Client: The site mixes acidic and basic side chains with aromatic rings and small alanines. How can a binder satisfy the charges while covering the nonpolar surface? The target is a KTSC domain-containing protein from Alphaproteobacteria.

Target sequence: MPSTSIRKTEYDPDSKTLSVWFVASGKRYEFENVPPDIYAEFRAAFAKGRYFNDHIRNHFRYRLVPTDDR

Starting nanobody: QVQLQESGGGLVMTGGSLRLSCAVSGRSFSDYTYAWFRQAPGKEREFVSGMGAIGGRTYSADSVKDRFTISRDKTKNTVYLQMNSLKPEDTAVYYCAAASVSKASDSDGSDGADYWGQGTQVTVSS

Predicted complex (target, then binder):
């Protein structure tokens, strides 16, 4: 992925599911079992893409959320 | 309501080291997350290194990763940037930035900061 610019995030504290939408691809990824303290730091980060690469990418199981374009 | 004052800049040879300090005055040092940015002449201000408030997790630009380390000392209300293996491309004015941890935002970069210091010049000669 050439860019880590982040357009939007959503977090469900009950399921600990973090969704991240990336600017360049427009794609949404869901990350499983993300602790609330990591989400809080990520939300407040000055460079969210850099925080994501260092502390979220490769740290939690994830999936690409399919687009509904069958 | 928060004031930030950088110090520790100066002239240093390539391969040298400097430690920058950011003295934080005002309320509630722990209510803010901190980062260092830099701006070279004719370029946009760019992110250097930041630190999460809760767990203290650090994150840095690729160009300074493994050379620069952000840290803090709560007893002195001070944020530091340890800069090692300095290169001429590191020449810039370095700024300390703060943002409230209660602020919910998808924005990042310099637009995310609530407060800025006045900056300290770092010059790395070859």
């Amino acid at each position: 992925m050439p860019s880590t610019s982040i357009r939007k995030t959503e977090y469900d504290p009950d399921s600990k599911t973090l969704s991240v939408w990336f600017v360049a691809s427009g794609k949404r990824y869901e990350f499983e079992n993300v602790p609330p303290d990591i989400y809080a730091e990520f939300r407040a980060a000055f460079a969210k893409g850099r925080y994501f690469n260092d502390h979220i990418r490769n740290h939690f199981r994830y999936r690409l959320v399919p687009t509904d374009d069958r | 309501q928060v004031q930030l004052q950088e110090s520790g800049g100066g002239l240093v040879m390539t391969g040298g080291s400097l430690r920058l300090s950011c003295a934080v005055s005002g309320r509630s040092f722990s209510d803010y997350t901190y980062a260092w940015f830099r701006q070279a002449p004719g370029k946009e201000r760019e992110f250097v290194s930041g630190m999460g408030a809760i767990g203290g997790r650090t994150y840095s630009a690729d160009s300074v990763k493994d050379r620069f380390t952000i840290s803090r000392d709560k007893t002195k209300n001070t944020v530091y940037l340890q800069m090692n293996s300095l290169k001429p491309e590191d020449t810039a004015v370095y700024y300390c930035a703060a943002a409230s941890v209660s602020k919910a935002s998808d924005s990042d970069g310099s637009d995310g900061a609530d407060y800025w210091g006045q900056g300290t010049q770092v010059t790395v000669s070859s």

Consultant: We can judge that change by change. Nothing here has been made or tested; structures and binding effects are all predictions. Numbering is sequential along each chain, rather than by an antibody scheme. Changes are always in the binder, and I label target residues as such.

Client: Trial 1 puts tryptophan in place of Tyr34 in CDR1, which grazes target Phe46, and phenylalanine in place of Gly56 in CDR2, whose backbone hydrogen-bonds to target Glu41.

Consultant: The pair is predicted to be neutral, so the start remains the working design. Both contacts persist, and the new rings seem to add little.

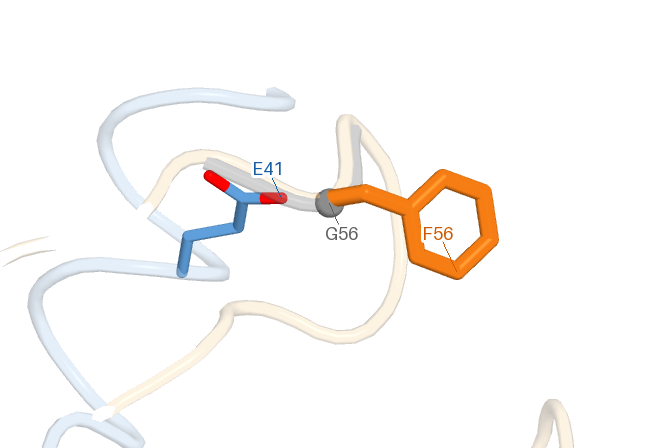
Phenylalanine in place of Gly56 near target Glu41, with old side chains gray, new ones orange and target residues blue. Each close-up shows one of several predicted models, with close polar atoms joined by dashes; the text counts only contacts that most of the models share.

Client: What about serine in place of Thr33, which rests against target Phe46, with glycine in place of CDR3's Ser105, whose backbone bonds to target Lys48?

Consultant: That is a predicted gain, and both changes are carried forward. Ser33 hydrogen-bonds to the backbone of target Ala44, while Gly105 keeps the existing bond. Shedding a methyl may help the hydroxyl settle, though either change could be responsible.

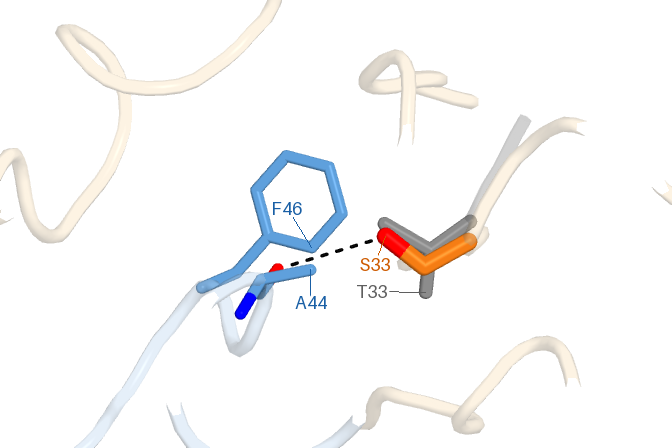
Serine in place of Thr33, beside target Ala44 and Phe46.

Client: Trial 3 has lysine in place of Asp106, a CDR3 residue that only brushes target Lys8, Thr9 and Lys48.

Consultant: Predicted binding is essentially unchanged, and Asp106 stays. The lysine's backbone bonds to target Lys48, but binder Ala104 and Ser107 lose contacts, perhaps cancelling any benefit.

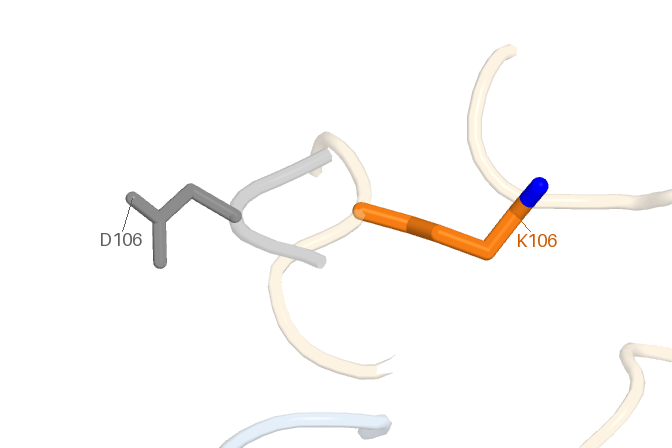
Lysine in place of Asp106, with the old binder laid onto the new pose.

Client: And tyrosine in place of Arg57? This CDR2 arginine forms salt bridges with target Asp37 and Glu41 and lies against target Ile38, Tyr51 and His55.

Consultant: The calculation strongly disfavors it and finds no reliable binding pose. A neutral ring cannot pair with those acids, which probably contributes.

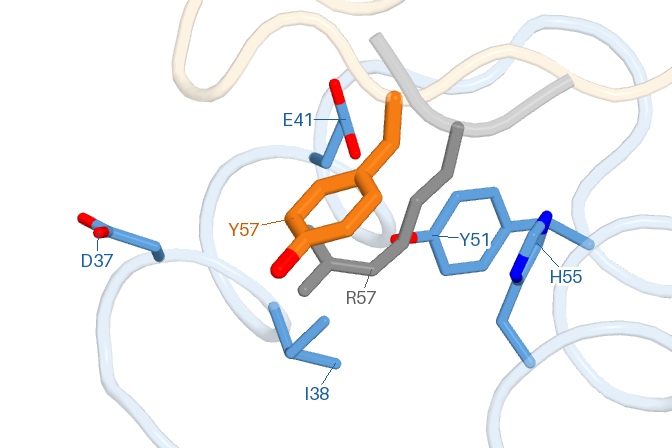
Tyrosine in place of Arg57, among target Asp37, Ile38, Glu41, Tyr51 and His55.

Client: Trial 5 combines asparagine in place of Gly56, backbone-bonded to target Glu41, with alanine in place of Gly112, a CDR3 residue skimming target Phe46.

Consultant: This is a large predicted loss, with no dependable pose. The old contacts don't explain it, especially as position 56 has accommodated phenylalanine.

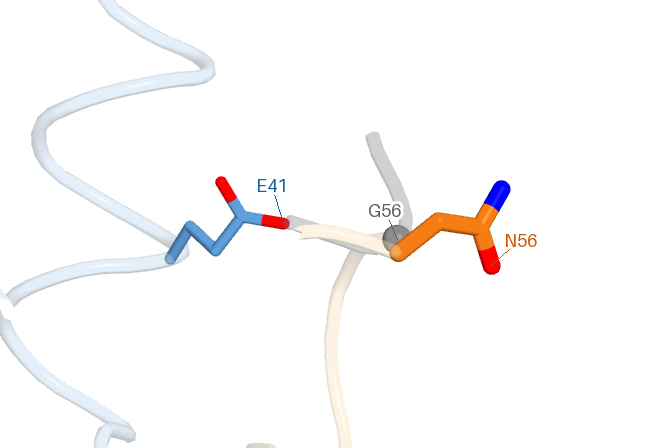
Asparagine in place of Gly56, near target Glu41.

Client: How about lysine in place of Tyr34, at the fringe of target Phe46, and arginine in place of CDR3's Ala99, which packs against that ring?

Consultant: The variant is predicted to bind more tightly and becomes the working design. Lys34 remains peripheral. Arg99 lies along target Ala44 and Phe46 and hydrogen-bonds to the backbone of target Ala45. That reach may outweigh repulsion from nearby target Lys48, although the two changes aren't separated.

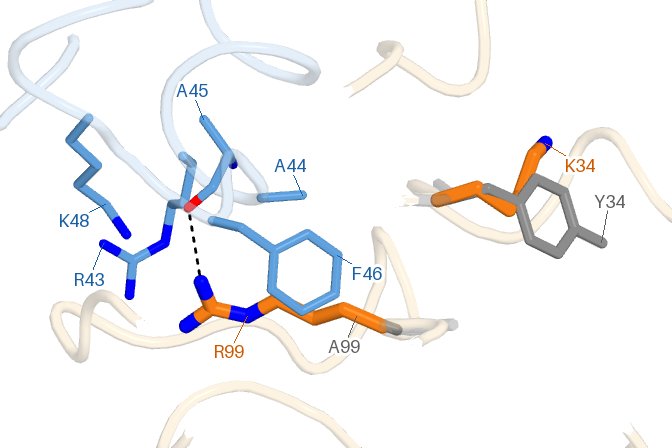
Arginine in place of Ala99 and lysine in place of Tyr34, with target Ala44, Ala45, Phe46 and Lys48.

Client: Trial 7 puts isoleucine in place of Ser33, which touches target Ala44 and bonds to its backbone.

Consultant: It is computed to be very unfavorable. Isoleucine contacts target Ala44 and Phe46 but cannot make the hydrogen bond. Binder Ala97 and Arg99 also lose packing, suggesting crowding.

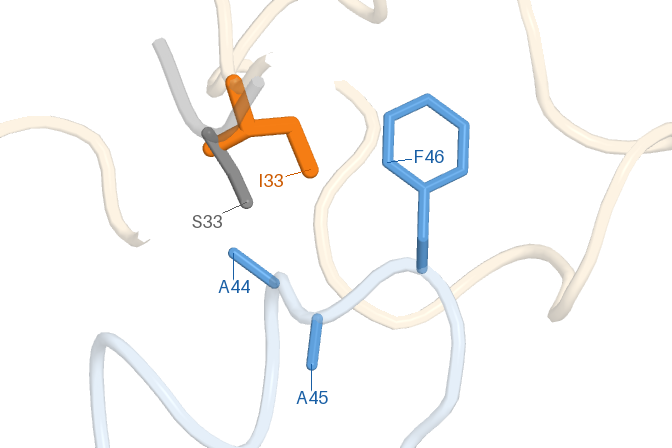
Isoleucine in place of Ser33, beside target Ala44, Ala45 and Phe46.

Client: Within CDR2, consider lysine in place of Gly52, marginally touching target Glu41, and aspartate in place of Tyr59. The tyrosine nestles among target Ala45, Ala47, Arg50 and Tyr51 and bonds to target Phe46's backbone.

Consultant: The pair is predicted to be severely deleterious, and no credible pose emerges. Aspartate probably cannot fill the ring's space, and lysine may not fit where glycine sits.

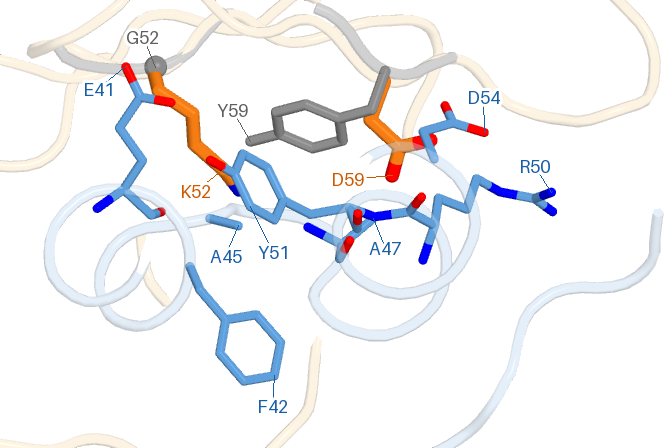
Aspartate in place of Tyr59 and lysine in place of Gly52, laid onto the earlier pose near target Glu41, Ala45, Arg50 and Tyr51.

Client: Trial 9 has valine in place of CDR2's Ile54, backbone-bonded to target Glu41, and leucine in place of CDR3's Asp108, which touches and bonds to the backbone of target Ala47 and Lys48.

Consultant: Weaker binding is predicted. Both new residues make only glancing contact, and binder Gly105, Ser107 and Gly109 lose backbone bonds. Asp108 may help hold that loop against the target.

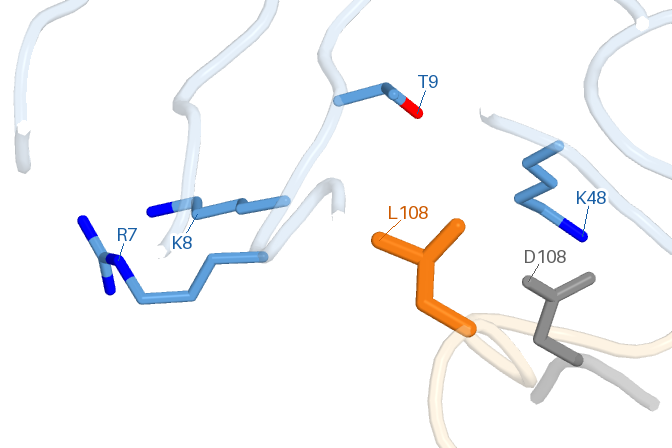
Leucine in place of Asp108 near target Arg7, Lys8, Thr9 and Lys48, with the old binder laid onto the new pose.

Client: What does tyrosine in place of Arg57, the partner of target Asp37 and Glu41, do in the present working design?

Consultant: It gives a predicted loss, milder than before. The ring packs against target Ile38, Tyr51 and His55, but the salt bridges are gone. Packing apparently cannot replace the charge.

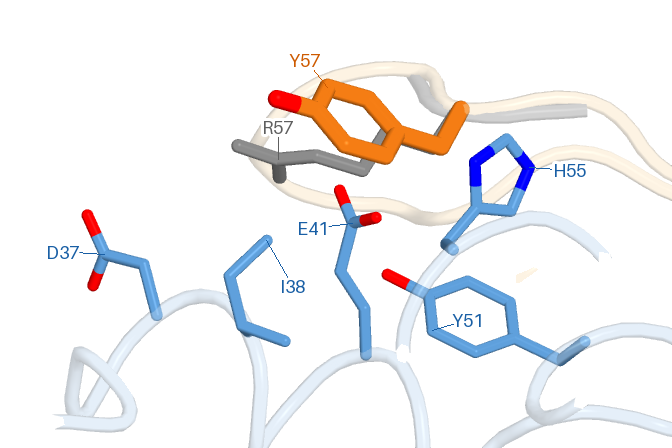
Tyrosine in place of Arg57, with target Asp37, Ile38, Glu41, Tyr51 and His55.

Client: Trial 11 pairs aspartate in place of Ser33 with alanine in place of Gly105. The old residues bond to target Ala44 and Lys48, respectively.

Consultant: The calculation heavily disfavors them. Ala105 keeps its backbone bond, whereas Asp33 presses against target Ala44 and Phe46 without serine's bond. A carboxylate cannot donate to a backbone carbonyl and is costly to bury, making it the likelier cause.

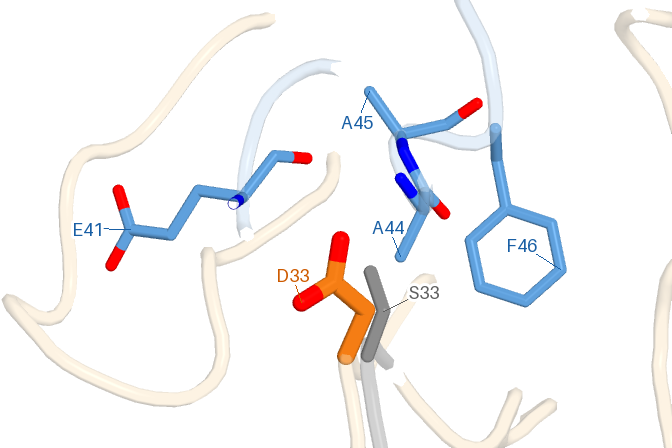
Aspartate in place of Ser33, near target Glu41, Ala44 and Phe46.

Client: And tryptophan in place of Tyr59, the ring tucked among target Ala45, Ala47, Arg50 and Tyr51?

Consultant: That is computed to be unfavorable. Tryptophan preserves the bond to target Phe46's backbone, but binder Arg57, Asp106 and Gly109 lose contacts. Its bulk probably shifts the surrounding interface.

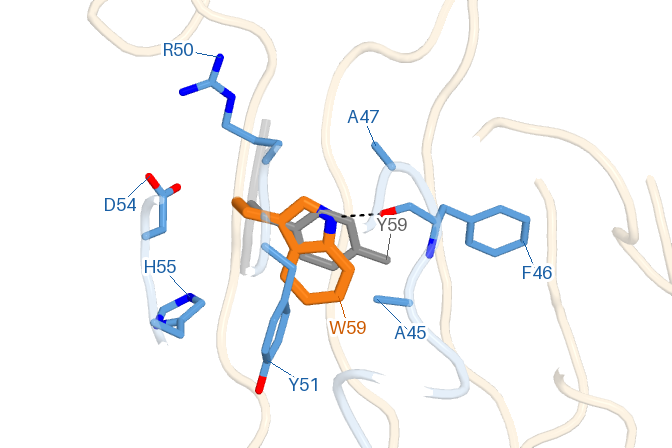
Tryptophan in place of Tyr59, among target Ala45, Phe46, Arg50 and Tyr51.

Client: Trial 13 puts threonine in place of Gly112, which scarcely meets target Phe46.

Consultant: It is predicted to be beneficial and joins the working design. Thr112 itself stays peripheral, but binder Asp106 now touches target Lys8 and hydrogen-bonds to target Thr9, while binder Ser107 loses a bond. The effect may come indirectly, through CDR3's shape.

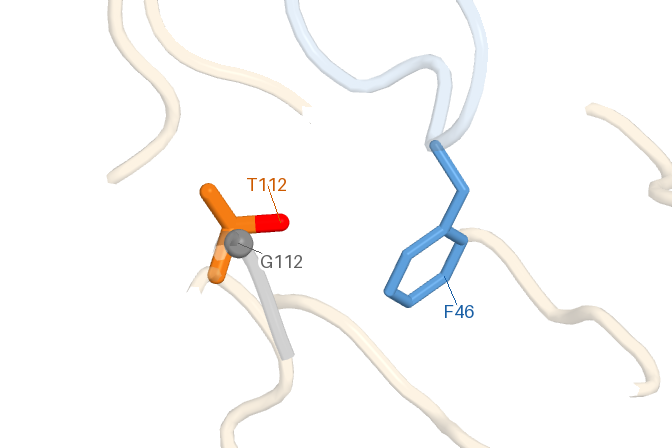
Threonine in place of Gly112, near target Phe46.

Client: What of tyrosine in place of Ser33, bonded to target Ala44, with glutamine in place of CDR3's Ala97, which sits against target Phe46?

Consultant: Much weaker binding is predicted. Both new residues touch target Phe46, and Tyr33 also reaches target Glu41, but the serine's bond disappears. Either larger side chain could overfill this space.

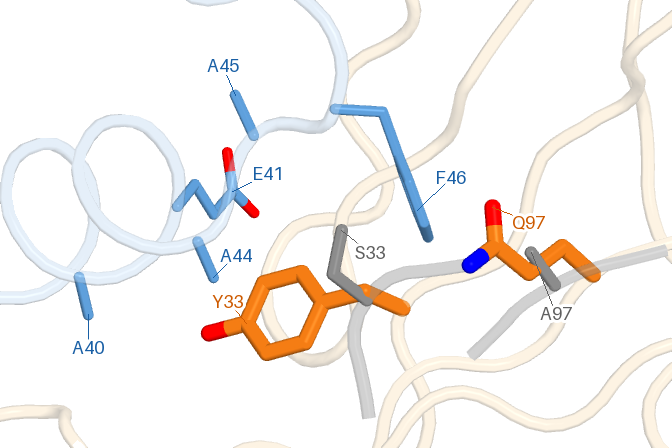
Tyrosine in place of Ser33 and glutamine in place of Ala97, with target Glu41, Ala44 and Phe46.

Client: Trial 15 has phenylalanine in place of Tyr59, removing the hydroxyl that bonds to target Phe46's backbone.

Consultant: The predicted loss is large. The ring still meets target Ala45, Arg50 and Tyr51, but the bond is absent. Since only the hydroxyl differs, it appears central to seating this residue.

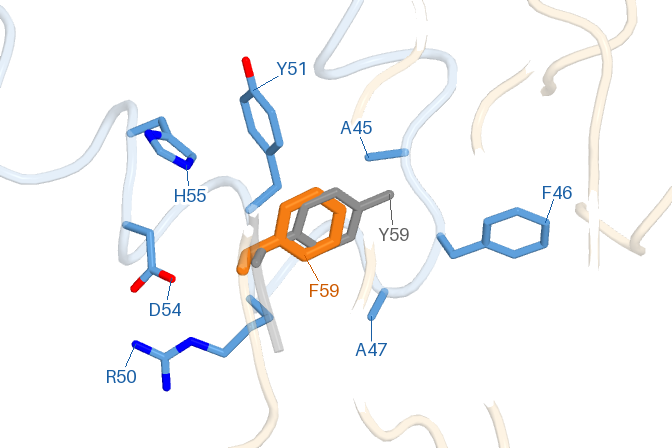
Phenylalanine in place of Tyr59, among target Ala45, Phe46, Arg50 and Tyr51.

Client: And leucine in place of that same Tyr59, with tyrosine in place of Arg99, which covers target Ala44 and Phe46 and bonds to target Ala45?

Consultant: These are computed to be highly unfavorable, leaving no trustworthy pose. Leucine lacks both ring and hydroxyl, which might suffice, so Tyr99's share is unclear.

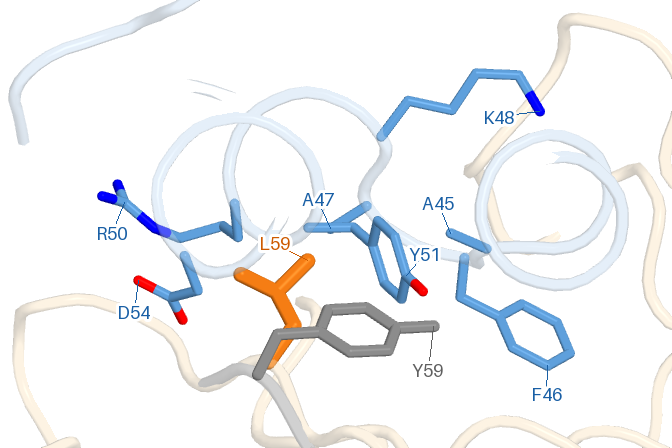
Leucine in place of Tyr59, laid onto the earlier pose near target Ala45, Phe46, Arg50 and Tyr51.

Client: Trial 17 combines lysine in place of Arg99, bonded to target Ala45, with glycine in place of Asp108, which contacts target Phe46, Ala47 and Lys48.

Consultant: The calculation disfavors the combination. Lys99 reproduces the arginine's contacts, while Gly108 trades the aspartate's for a backbone bond to target Arg7. That points toward position 108, without clearing the lysine.

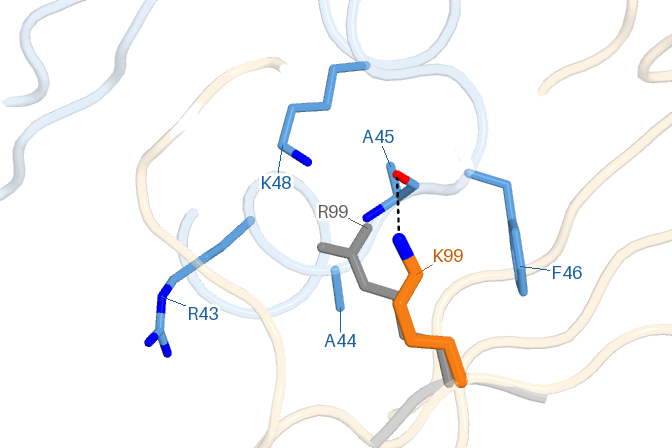
Lysine in place of Arg99, beside target Ala44, Ala45, Phe46 and Lys48.

Client: What about tyrosine in place of Arg57 with glutamine in place of Arg99? The arginines engage target Asp37 and Glu41, and target Ala44 through Phe46, respectively.

Consultant: This is predicted to be strongly deleterious. Tyr57 packs without salt bridges, and Gln99 retains only contact with target Phe46. Both losses plausibly contribute.

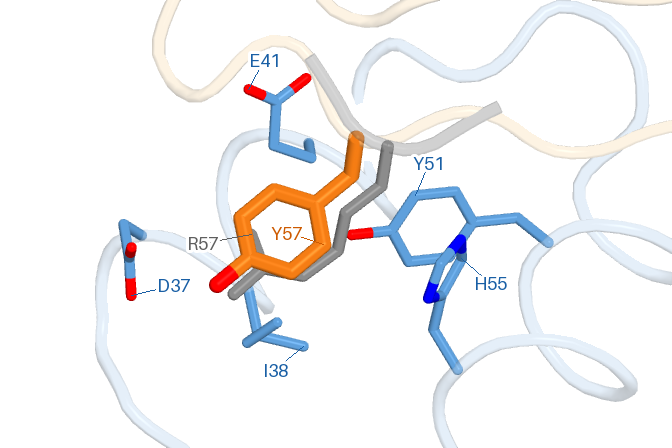
Tyrosine in place of Arg57, near target Asp37, Glu41, Tyr51 and His55.

Client: Trial 19 puts arginine in place of Gly109, which shares a backbone hydrogen bond with target Phe46, and arginine in place of Thr112, which grazes that residue.

Consultant: The variant is predicted to bind more weakly. Arg109 finds no stable contact, Arg112 stays peripheral, and binder Asp106 and Asp108 lose contacts. The long, charged side chains may distort the loop.

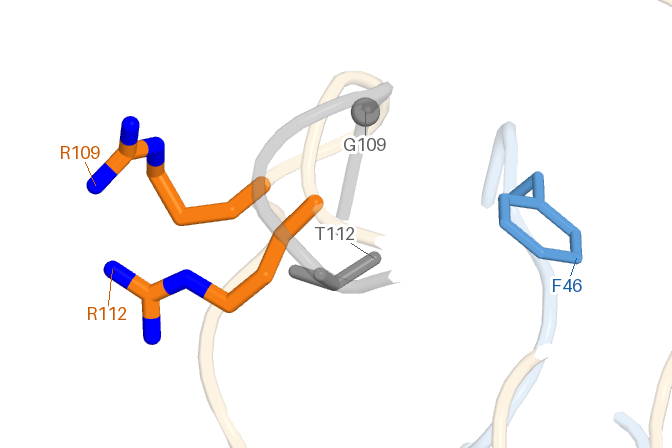
Arginine in place of both Gly109 and Thr112, near target Phe46.

Client: Which design comes out best?

Consultant: The working design from trial 13, with Ser33, Lys34, Arg99, Gly105 and Thr112. It is predicted to bind far more tightly than the start, with a confidently modelled interface.

Final sequence: QVQLQESGGGLVMTGGSLRLSCAVSGRSFSDYSKAWFRQAPGKEREFVSGMGAIGGRTYSADSVKDRFTISRDKTKNTVYLQMNSLKPEDTAVYYCAARSVSKAGDSDGSDTADYWGQGTQVTVSS

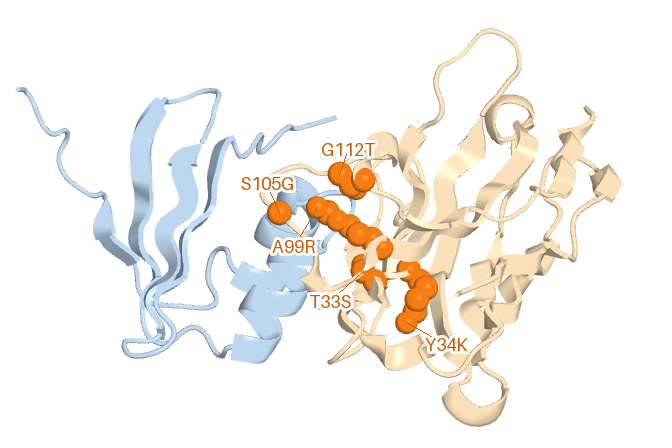
The final complex, with the target pale blue, the binder pale orange and changed side chains as orange spheres.

Client: So what does this target want from a binder?

Consultant: The predictions favor enclosing target Phe46 with binder Ala35, Phe37, Phe47, Ala97 and Ala113, while hydrogen-bonding to the target backbone around it. In the binder, they favor small, hydrogen-donating serine at 33, tyrosine's ring and hydroxyl at 59, and arginine at 57 against the target's acids. Less certainly, since these changed only in pairs, they favor a long basic side chain at 99, aspartate at 108 and glycine at 109. Threonine at 112 seems to help by shaping CDR3. They argue against enlarging position 33, removing the charge at 57, replacing Tyr59 even with another aromatic, or pulling CDR3 away from target Phe46 through Lys48.